# Side chain by side chain: a minibinder for a DinB-like protein

The target is a DinB-like domain-containing protein from Gemmatimonadota.

Target sequence: MRSLLAATLALSMLASAARAQTKQQLVDDWERQRTNVLAYIDAMPDSAMAFHPTPGVRDFAQQIVHFVATNLEVAAMTLKGAKEAPFTLDTTQLHQKAALRDYTDRVYGYLLDALKSATPSQLLKQSSVYNLPAQSATRWLDLSYEHAVWTLGQTVPYLRLNGVTPPAYKQPL

Starting binder: DDLDGQFTPEELKENAIRPVKRGTELEGFFNPEQKEALRELKKAVKDKKYDPKELRRLHRIILFG

Co-folded model of the target and the binder:
Amino acid sequence: MRSLLAATLALSMLASAARAQTKQQLVDDWERQRTNVLAYIDAMPDSAMAFHPTPGVRDFAQQIVHFVATNLEVAAMTLKGAKEAPFTLDTTQLHQKAALRDYTDRVYGYLLDALKSATPSQLLKQSSVYNLPAQSATRWLDLSYEHAVWTLGQTVPYLRLNGVTPPAYKQPL
Amino acid sequence: DDLDGQFTPEELKENAIRPVKRGTELEGFFNPEQKEALRELKKAVKDKKYDPKELRRLHRIILFG
């Protein structure tokens, strides 16, 4: 009885430590994404914020807001239980580099604060964003992260077509 | 693969209306496919036709398109 109880407590402590390490990895990943996105905004000339490689695609500022606004909505709904995003970028400011940068930094600040404050049960809680299938908050963050990396990567040609060597993308590890 | 039973009719309606509001606020940032999805979503809300599969398709495009 005493050996079984000790083994059960040890396994519980190992599971708790693994969950704490996982949350820290999410925080580190999202801090790295914040850094990479701000570096890409900073590298693009002010005059090129509205650049399109072709007429059928988003311009540079639209590519950034596309995934940044999605990150905000996902974080607000899944980590904070909000019904809608708590703030937005005025469309008249979209192509002002400083406004785009400030909006972006504010979104990542909100997301990271929500993530750092989240309890283990909040991270595991199943919820739906709109009518999409219910997922845990961590799964929603994973989907949102992938979407953001995918979309930011699409801006590499935008930078090069404007004479900019893209900033070195900071990798995990 | 069918998620129709996860939402009540009232939840389907409420969850359709919020993406219309978001999409209207963000339409200036949308690509053509997202703009079309927003038009289709507005029509569905106006017509009170809340098909779970169609709403899911439209909401994914608005959120991740």

All structures and outcomes here are computed predictions, untested by experiment.

## P19L

Q: In the binder's first helix, P19 rests against target Y130. What happens with leucine there?

A: Predicted affinity increases sharply, and this candidate becomes the current lead. L19 still touches Y130, while binder L12 and N15 gain contacts with target N131. Leucine restores the backbone NH that proline lacks, which may steady the helix against this target loop.

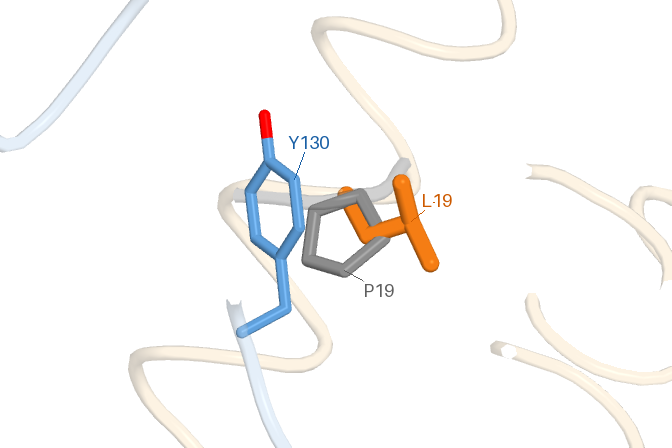
P19L beside target Y130, with the old side chain gray, the new one orange and target residues blue. Each close-up shows one of several predicted models, with close polar atoms joined by dashes; some don't hold up in repeat predictions, and the text doesn't count them.

## F7L

Q: Binder loop residue F7 lies against target S128, N131 and L132. Can leucine stand in?

A: Predicted affinity is about the same, so the lead stays. L7 keeps only the N131 contact, suggesting that the ring's extra reach adds little.

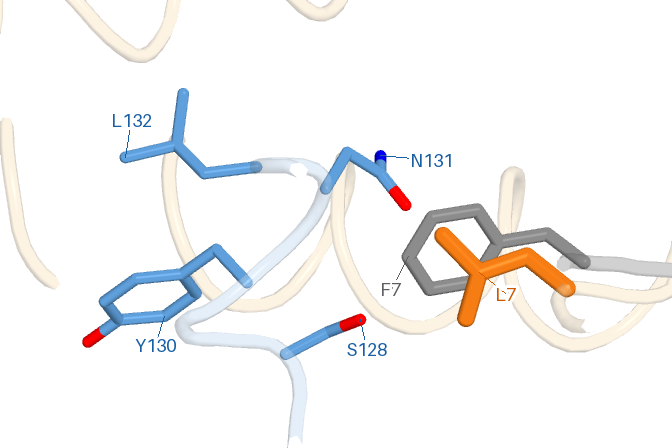
F7L with target S128, Y130, N131 and L132.

## R60Y

Q: R60, in the binder's third helix, only grazes target L132. What does tyrosine do?

A: It leaves predicted affinity essentially unchanged and is not kept. Y60 is just as peripheral, so the target probably senses little of either side chain.

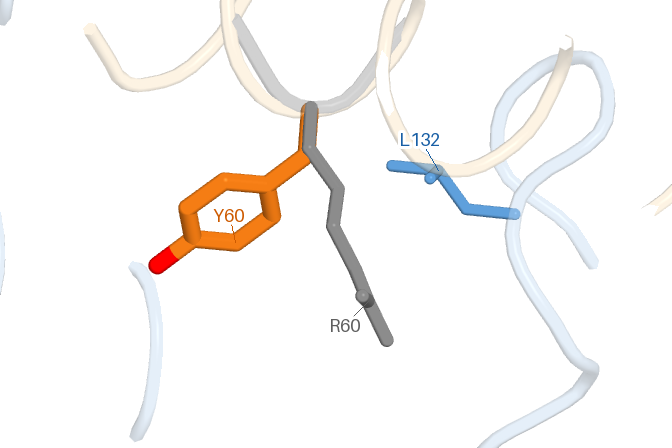
R60Y near target L132.

## F30K

Q: F30, in the loop after the binder's first helix, hardly reaches target R58. How does lysine fare?

A: Predicted affinity decreases. K30 is similarly remote, but binder N31 loses its contact with R58. A positive charge near that arginine may be unwelcome, or the phenylalanine may support the loop's shape.

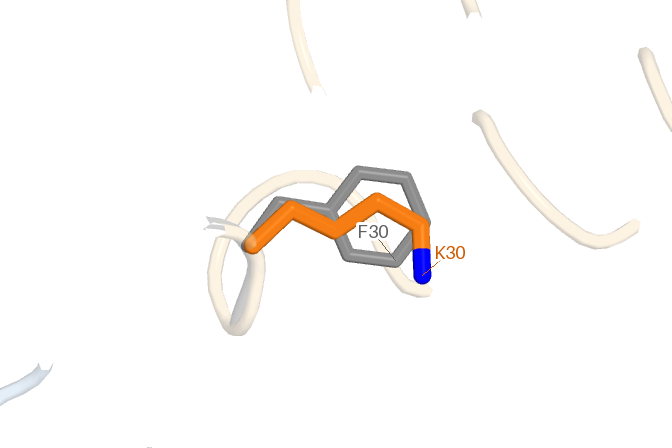
F30K, with no target residue close enough to draw.

## N15S and L63P

Q: Binder N15 hydrogen-bonds to target N131 and the Y130 backbone. L63, in the third helix, touches Y130 and bonds through its backbone to target T70. What if they become serine and proline?

A: A large decrease in predicted affinity follows, and no reliable binding arrangement emerges. Serine may be too short for the asparagine's bonds, and proline may distort the helix, but their effects cannot be separated.

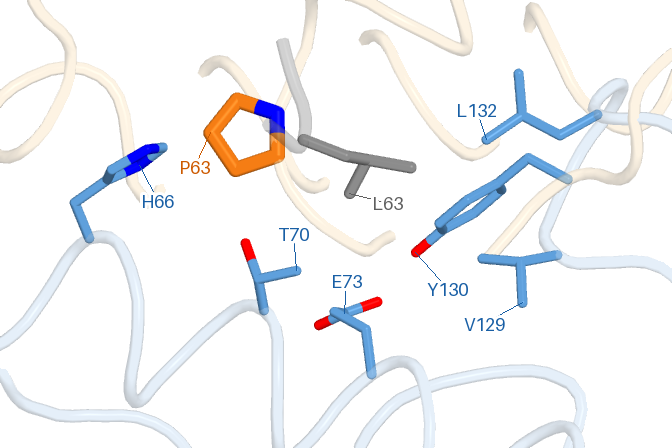
L63P laid onto the earlier pose, with target residues including T70 and Y130.

## N31Y

Q: Binder loop residue N31 sits against target R58. What comes of a tyrosine?

A: Predicted affinity decreases steeply. Y31 touches target V57 and R58 and hydrogen-bonds to target Q63 and Q154, while binder Q34 loses its bond to target H66. The bulky ring may disturb its neighbors, though the contacts alone do not explain so large a drop.

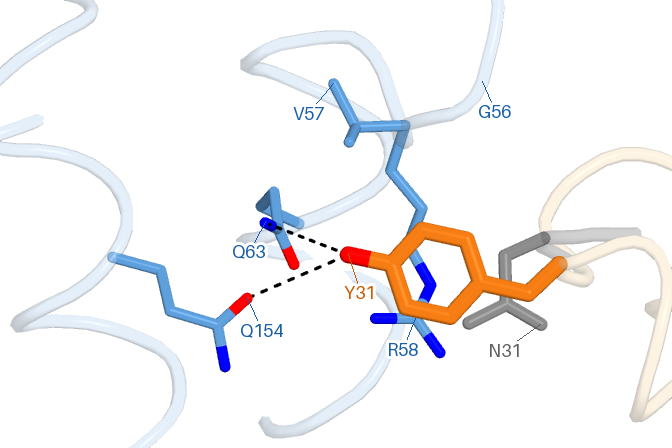
N31Y with target G56, V57, R58, Q63 and Q154.

## Q34Y

Q: From the binder's second helix, Q34 hydrogen-bonds to target R58 and H66. Does tyrosine suit this spot?

A: The result is a large decrease in predicted affinity. Y34 makes no consistent contact with the target. A slim, flexible amide can apparently reach both partners where a rigid ring cannot.

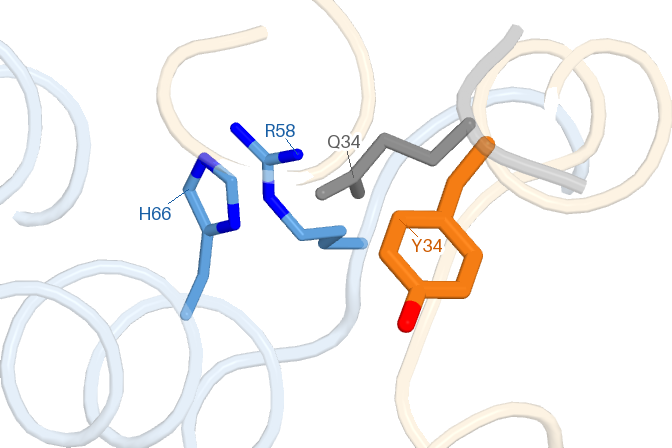
Q34Y with target R58 and H66.

## N31D

Q: What if binder N31, lying against target R58, becomes aspartate?

A: Predicted affinity increases, and N31D joins P19L in the current lead. D31 keeps the contact and adds a salt bridge to R58. The likely advantage is a complementary charge with almost no change in size.

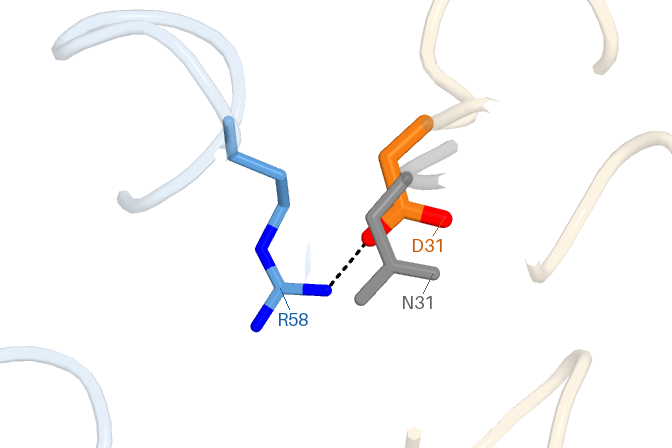
N31D beside target R58.

## L26F

Q: L26, in the binder's first helix, just brushes target T88. What does phenylalanine bring?

A: It decreases predicted affinity. F26 presses against target A69 and T88, while binder H59 loses a hydrogen bond to the target N131 backbone. The added bulk may shift the binder slightly, at a cost elsewhere.

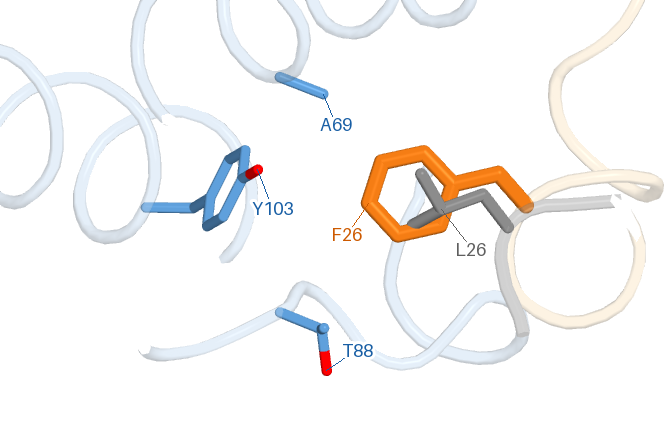
L26F with target A69, T88 and Y103.

## F7L with D31 in place

Q: In the current lead, binder F7 touches target S128 and N131. How does leucine do in this setting?

A: Again predicted affinity holds level, and F7 stays. L7 touches only N131, and binder Q6 loses its contacts with target P133 and A134, apparently at little net cost.

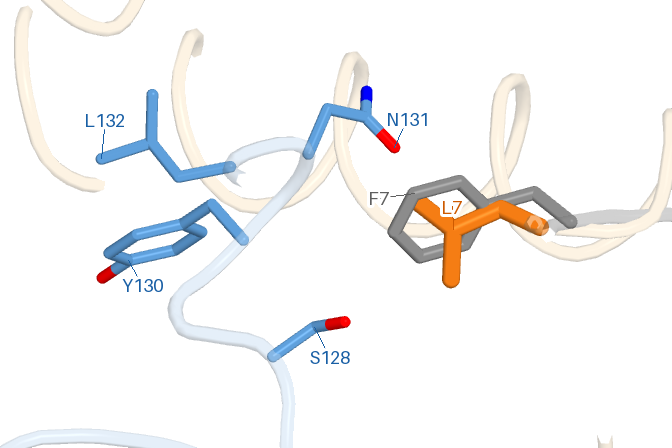
F7L in the D31 background, with target S128, Y130, N131 and L132.

## E25L and F29H

Q: In the binder's first helix, E25 skims target T91, and F29 nestles against target V65, L89, T91 and L94. What about leucine and histidine, respectively?

A: Predicted affinity barely moves, and neither is kept. L25 remains marginal. H29 holds on to V65 and T91 and hydrogen-bonds to the L89 backbone, perhaps offsetting the lost hydrophobic contact.

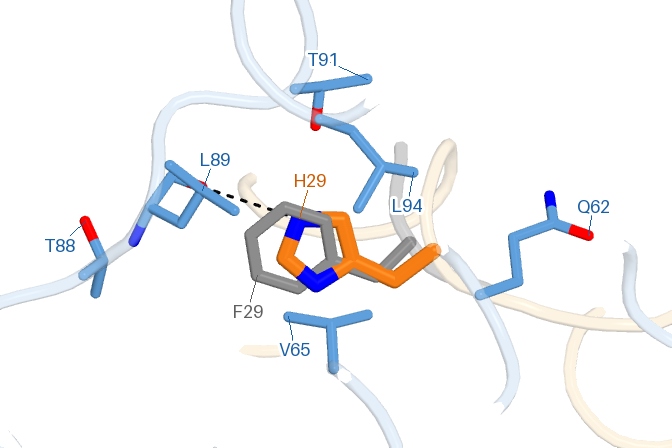
F29H with target residues including V65, L89, T91 and L94.

## R22Y and F29S

Q: Binder R22, also in the first helix, forms a salt bridge with target E73 and bonds to the target F87 backbone. What happens if it becomes tyrosine while F29, on its patch around target V65, becomes serine?

A: Together they increase predicted affinity, and both enter the current lead. Y22 lies against target A69 and E73, and S29 against target Q62 and V65. Binder K21 regains a salt bridge with target E84, and binder G28 a backbone bond to Q62. The helix may seat better, but neither substitution can be credited alone.

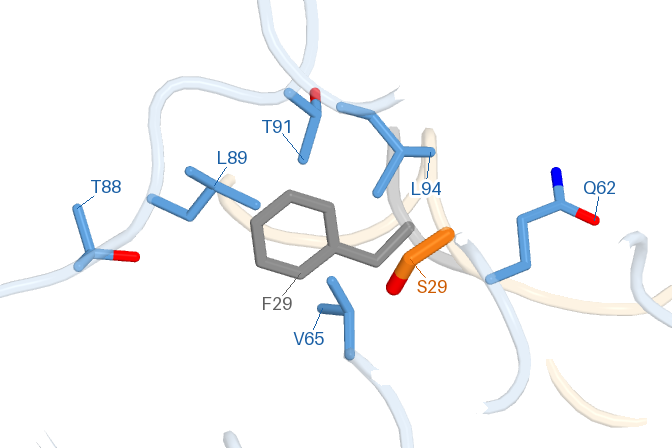
F29S with target residues including Q62, V65, L89 and L94.

## N15E

Q: Binder N15 still hydrogen-bonds to target Y130 and N131. Can glutamate do its job?

A: Predicted affinity decreases. E15 touches Y130 but makes neither bond, and binder L12 loses its backbone bond to N131. Glutamate is longer and lacks the amide's hydrogen-bond donor, which probably spoils the fit.

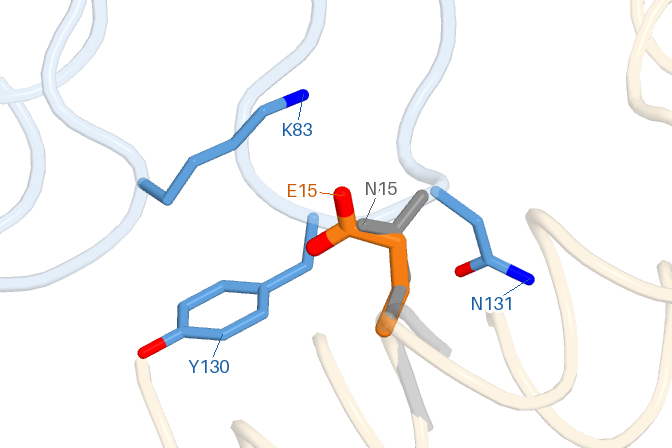
N15E with target K83, Y130 and N131.

## Q6I and L19F

Q: Binder loop residue Q6 touches target P133 and bonds to the target A134 backbone, while binder L19 meets target Y130. How do isoleucine at 6 and phenylalanine at 19 fare?

A: Predicted affinity decreases greatly, leaving the binder's placement uncertain. Isoleucine cannot make glutamine's hydrogen bond, but that bond also vanished with F7L at little cost. Crowding by F19 is another possibility that this pair cannot settle.

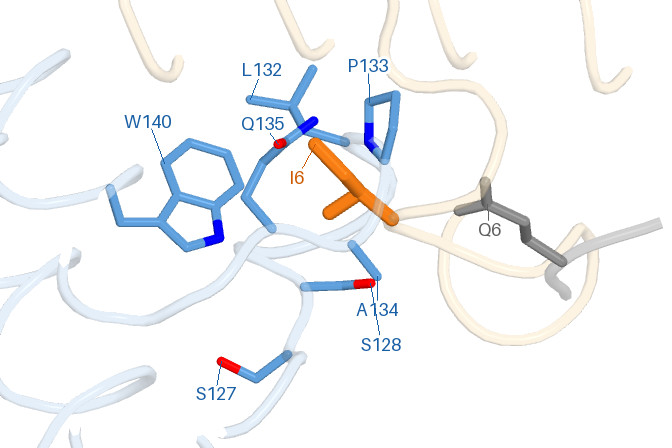
Q6I laid onto the earlier pose, with target residues including P133 and A134.

## F64I

Q: F64, in the binder's third helix, fits among target T70, L132, W140 and H147, with a backbone bond to H147. Is isoleucine enough?

A: This single substitution brings a large decrease in predicted affinity, with no dependable docking position. Hydrophobicity alone seems insufficient, since a shorter, branched side chain probably cannot fill the space as the flat ring does.

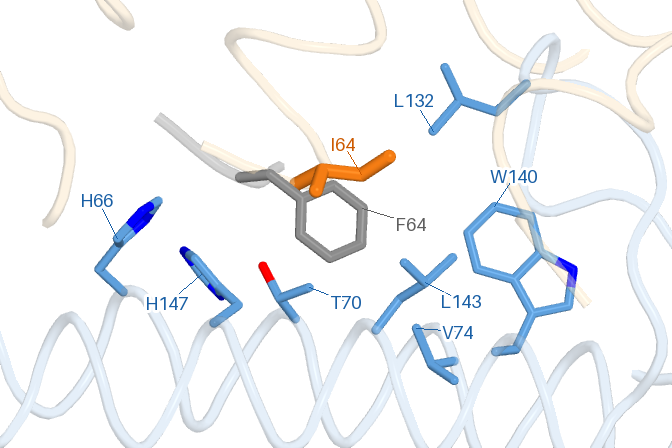
F64I laid onto the earlier pose, with target residues including T70, L132, W140 and H147.

## N15M

Q: What if methionine replaces binder N15, the hydrogen-bonding partner of target Y130 and N131?

A: Predicted affinity decreases sharply. The binder adopts a different pose, with M15 against target L161. As with glutamate, losing the short amide seems to loosen the hold on the Y130 loop.

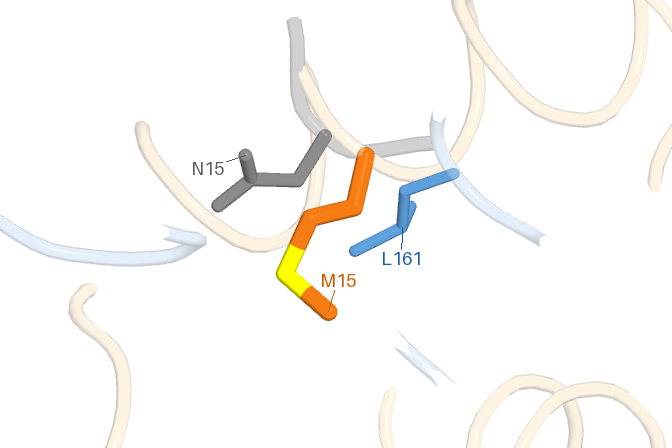
N15M near target L161, with the old binder laid onto the new pose.

## L3D and L19F

Q: Binder L3, in the opening loop, touches target P133, and binder L19 touches target Y130. What do aspartate at 3 and phenylalanine at 19 do?

A: They decrease predicted affinity by a wide margin, and no convincing complex forms. Aspartate is a poor partner for a nonpolar proline ring. L19F is shared by two such setbacks, making it a suspect, though it is never tested alone.

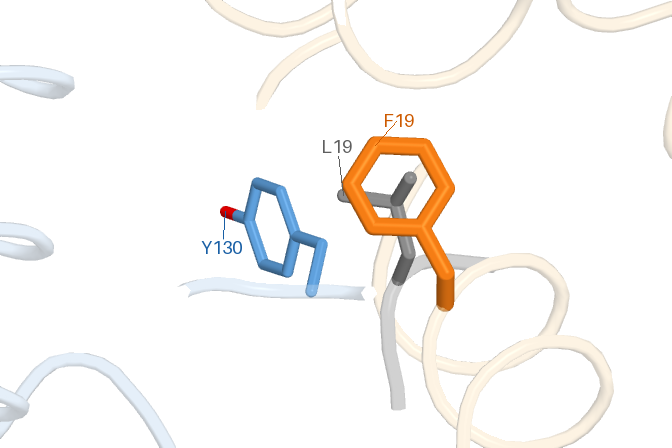
L19F beside target Y130.

## The overall best design

The best candidate carries P19L, R22Y, F29S and N31D. Its predicted affinity is far higher than the starting binder's, and its interface is modelled with confidence.

Final binder: DDLDGQFTPEELKENAIRLVKYGTELEGSFDPEQKEALRELKKAVKDKKYDPKELRRLHRIILFG

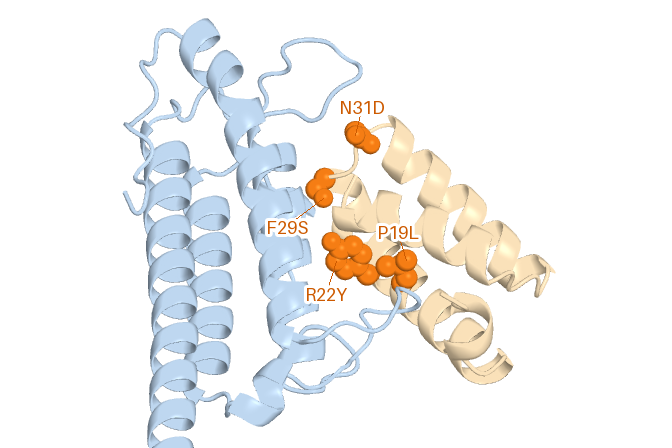
The final complex, with the target pale blue, the binder pale orange and the substituted side chains as orange spheres.

## What this target wants

At the target's Y130 and N131 loop, the predictions favor a short hydrogen-bonding amide at binder position 15 and leucine rather than proline at 19. Nearby, they favor an aromatic ring at binder position 64, among target T70, L132, W140 and H147.

Around target R58, the preference is for a small acidic residue at binder position 31 and glutamine at 34, which also reaches target H66. Binder Y22 and S29 are favored as a pair, while positions 7 and 60 tolerate the replacements tried.

The predictions argue against tyrosine at binder positions 31 or 34, phenylalanine at 26, lysine at 30, isoleucine at 64, and glutamate or methionine at 15. Phenylalanine at 19 and proline at 63 deserve caution, although each appears only alongside another substitution.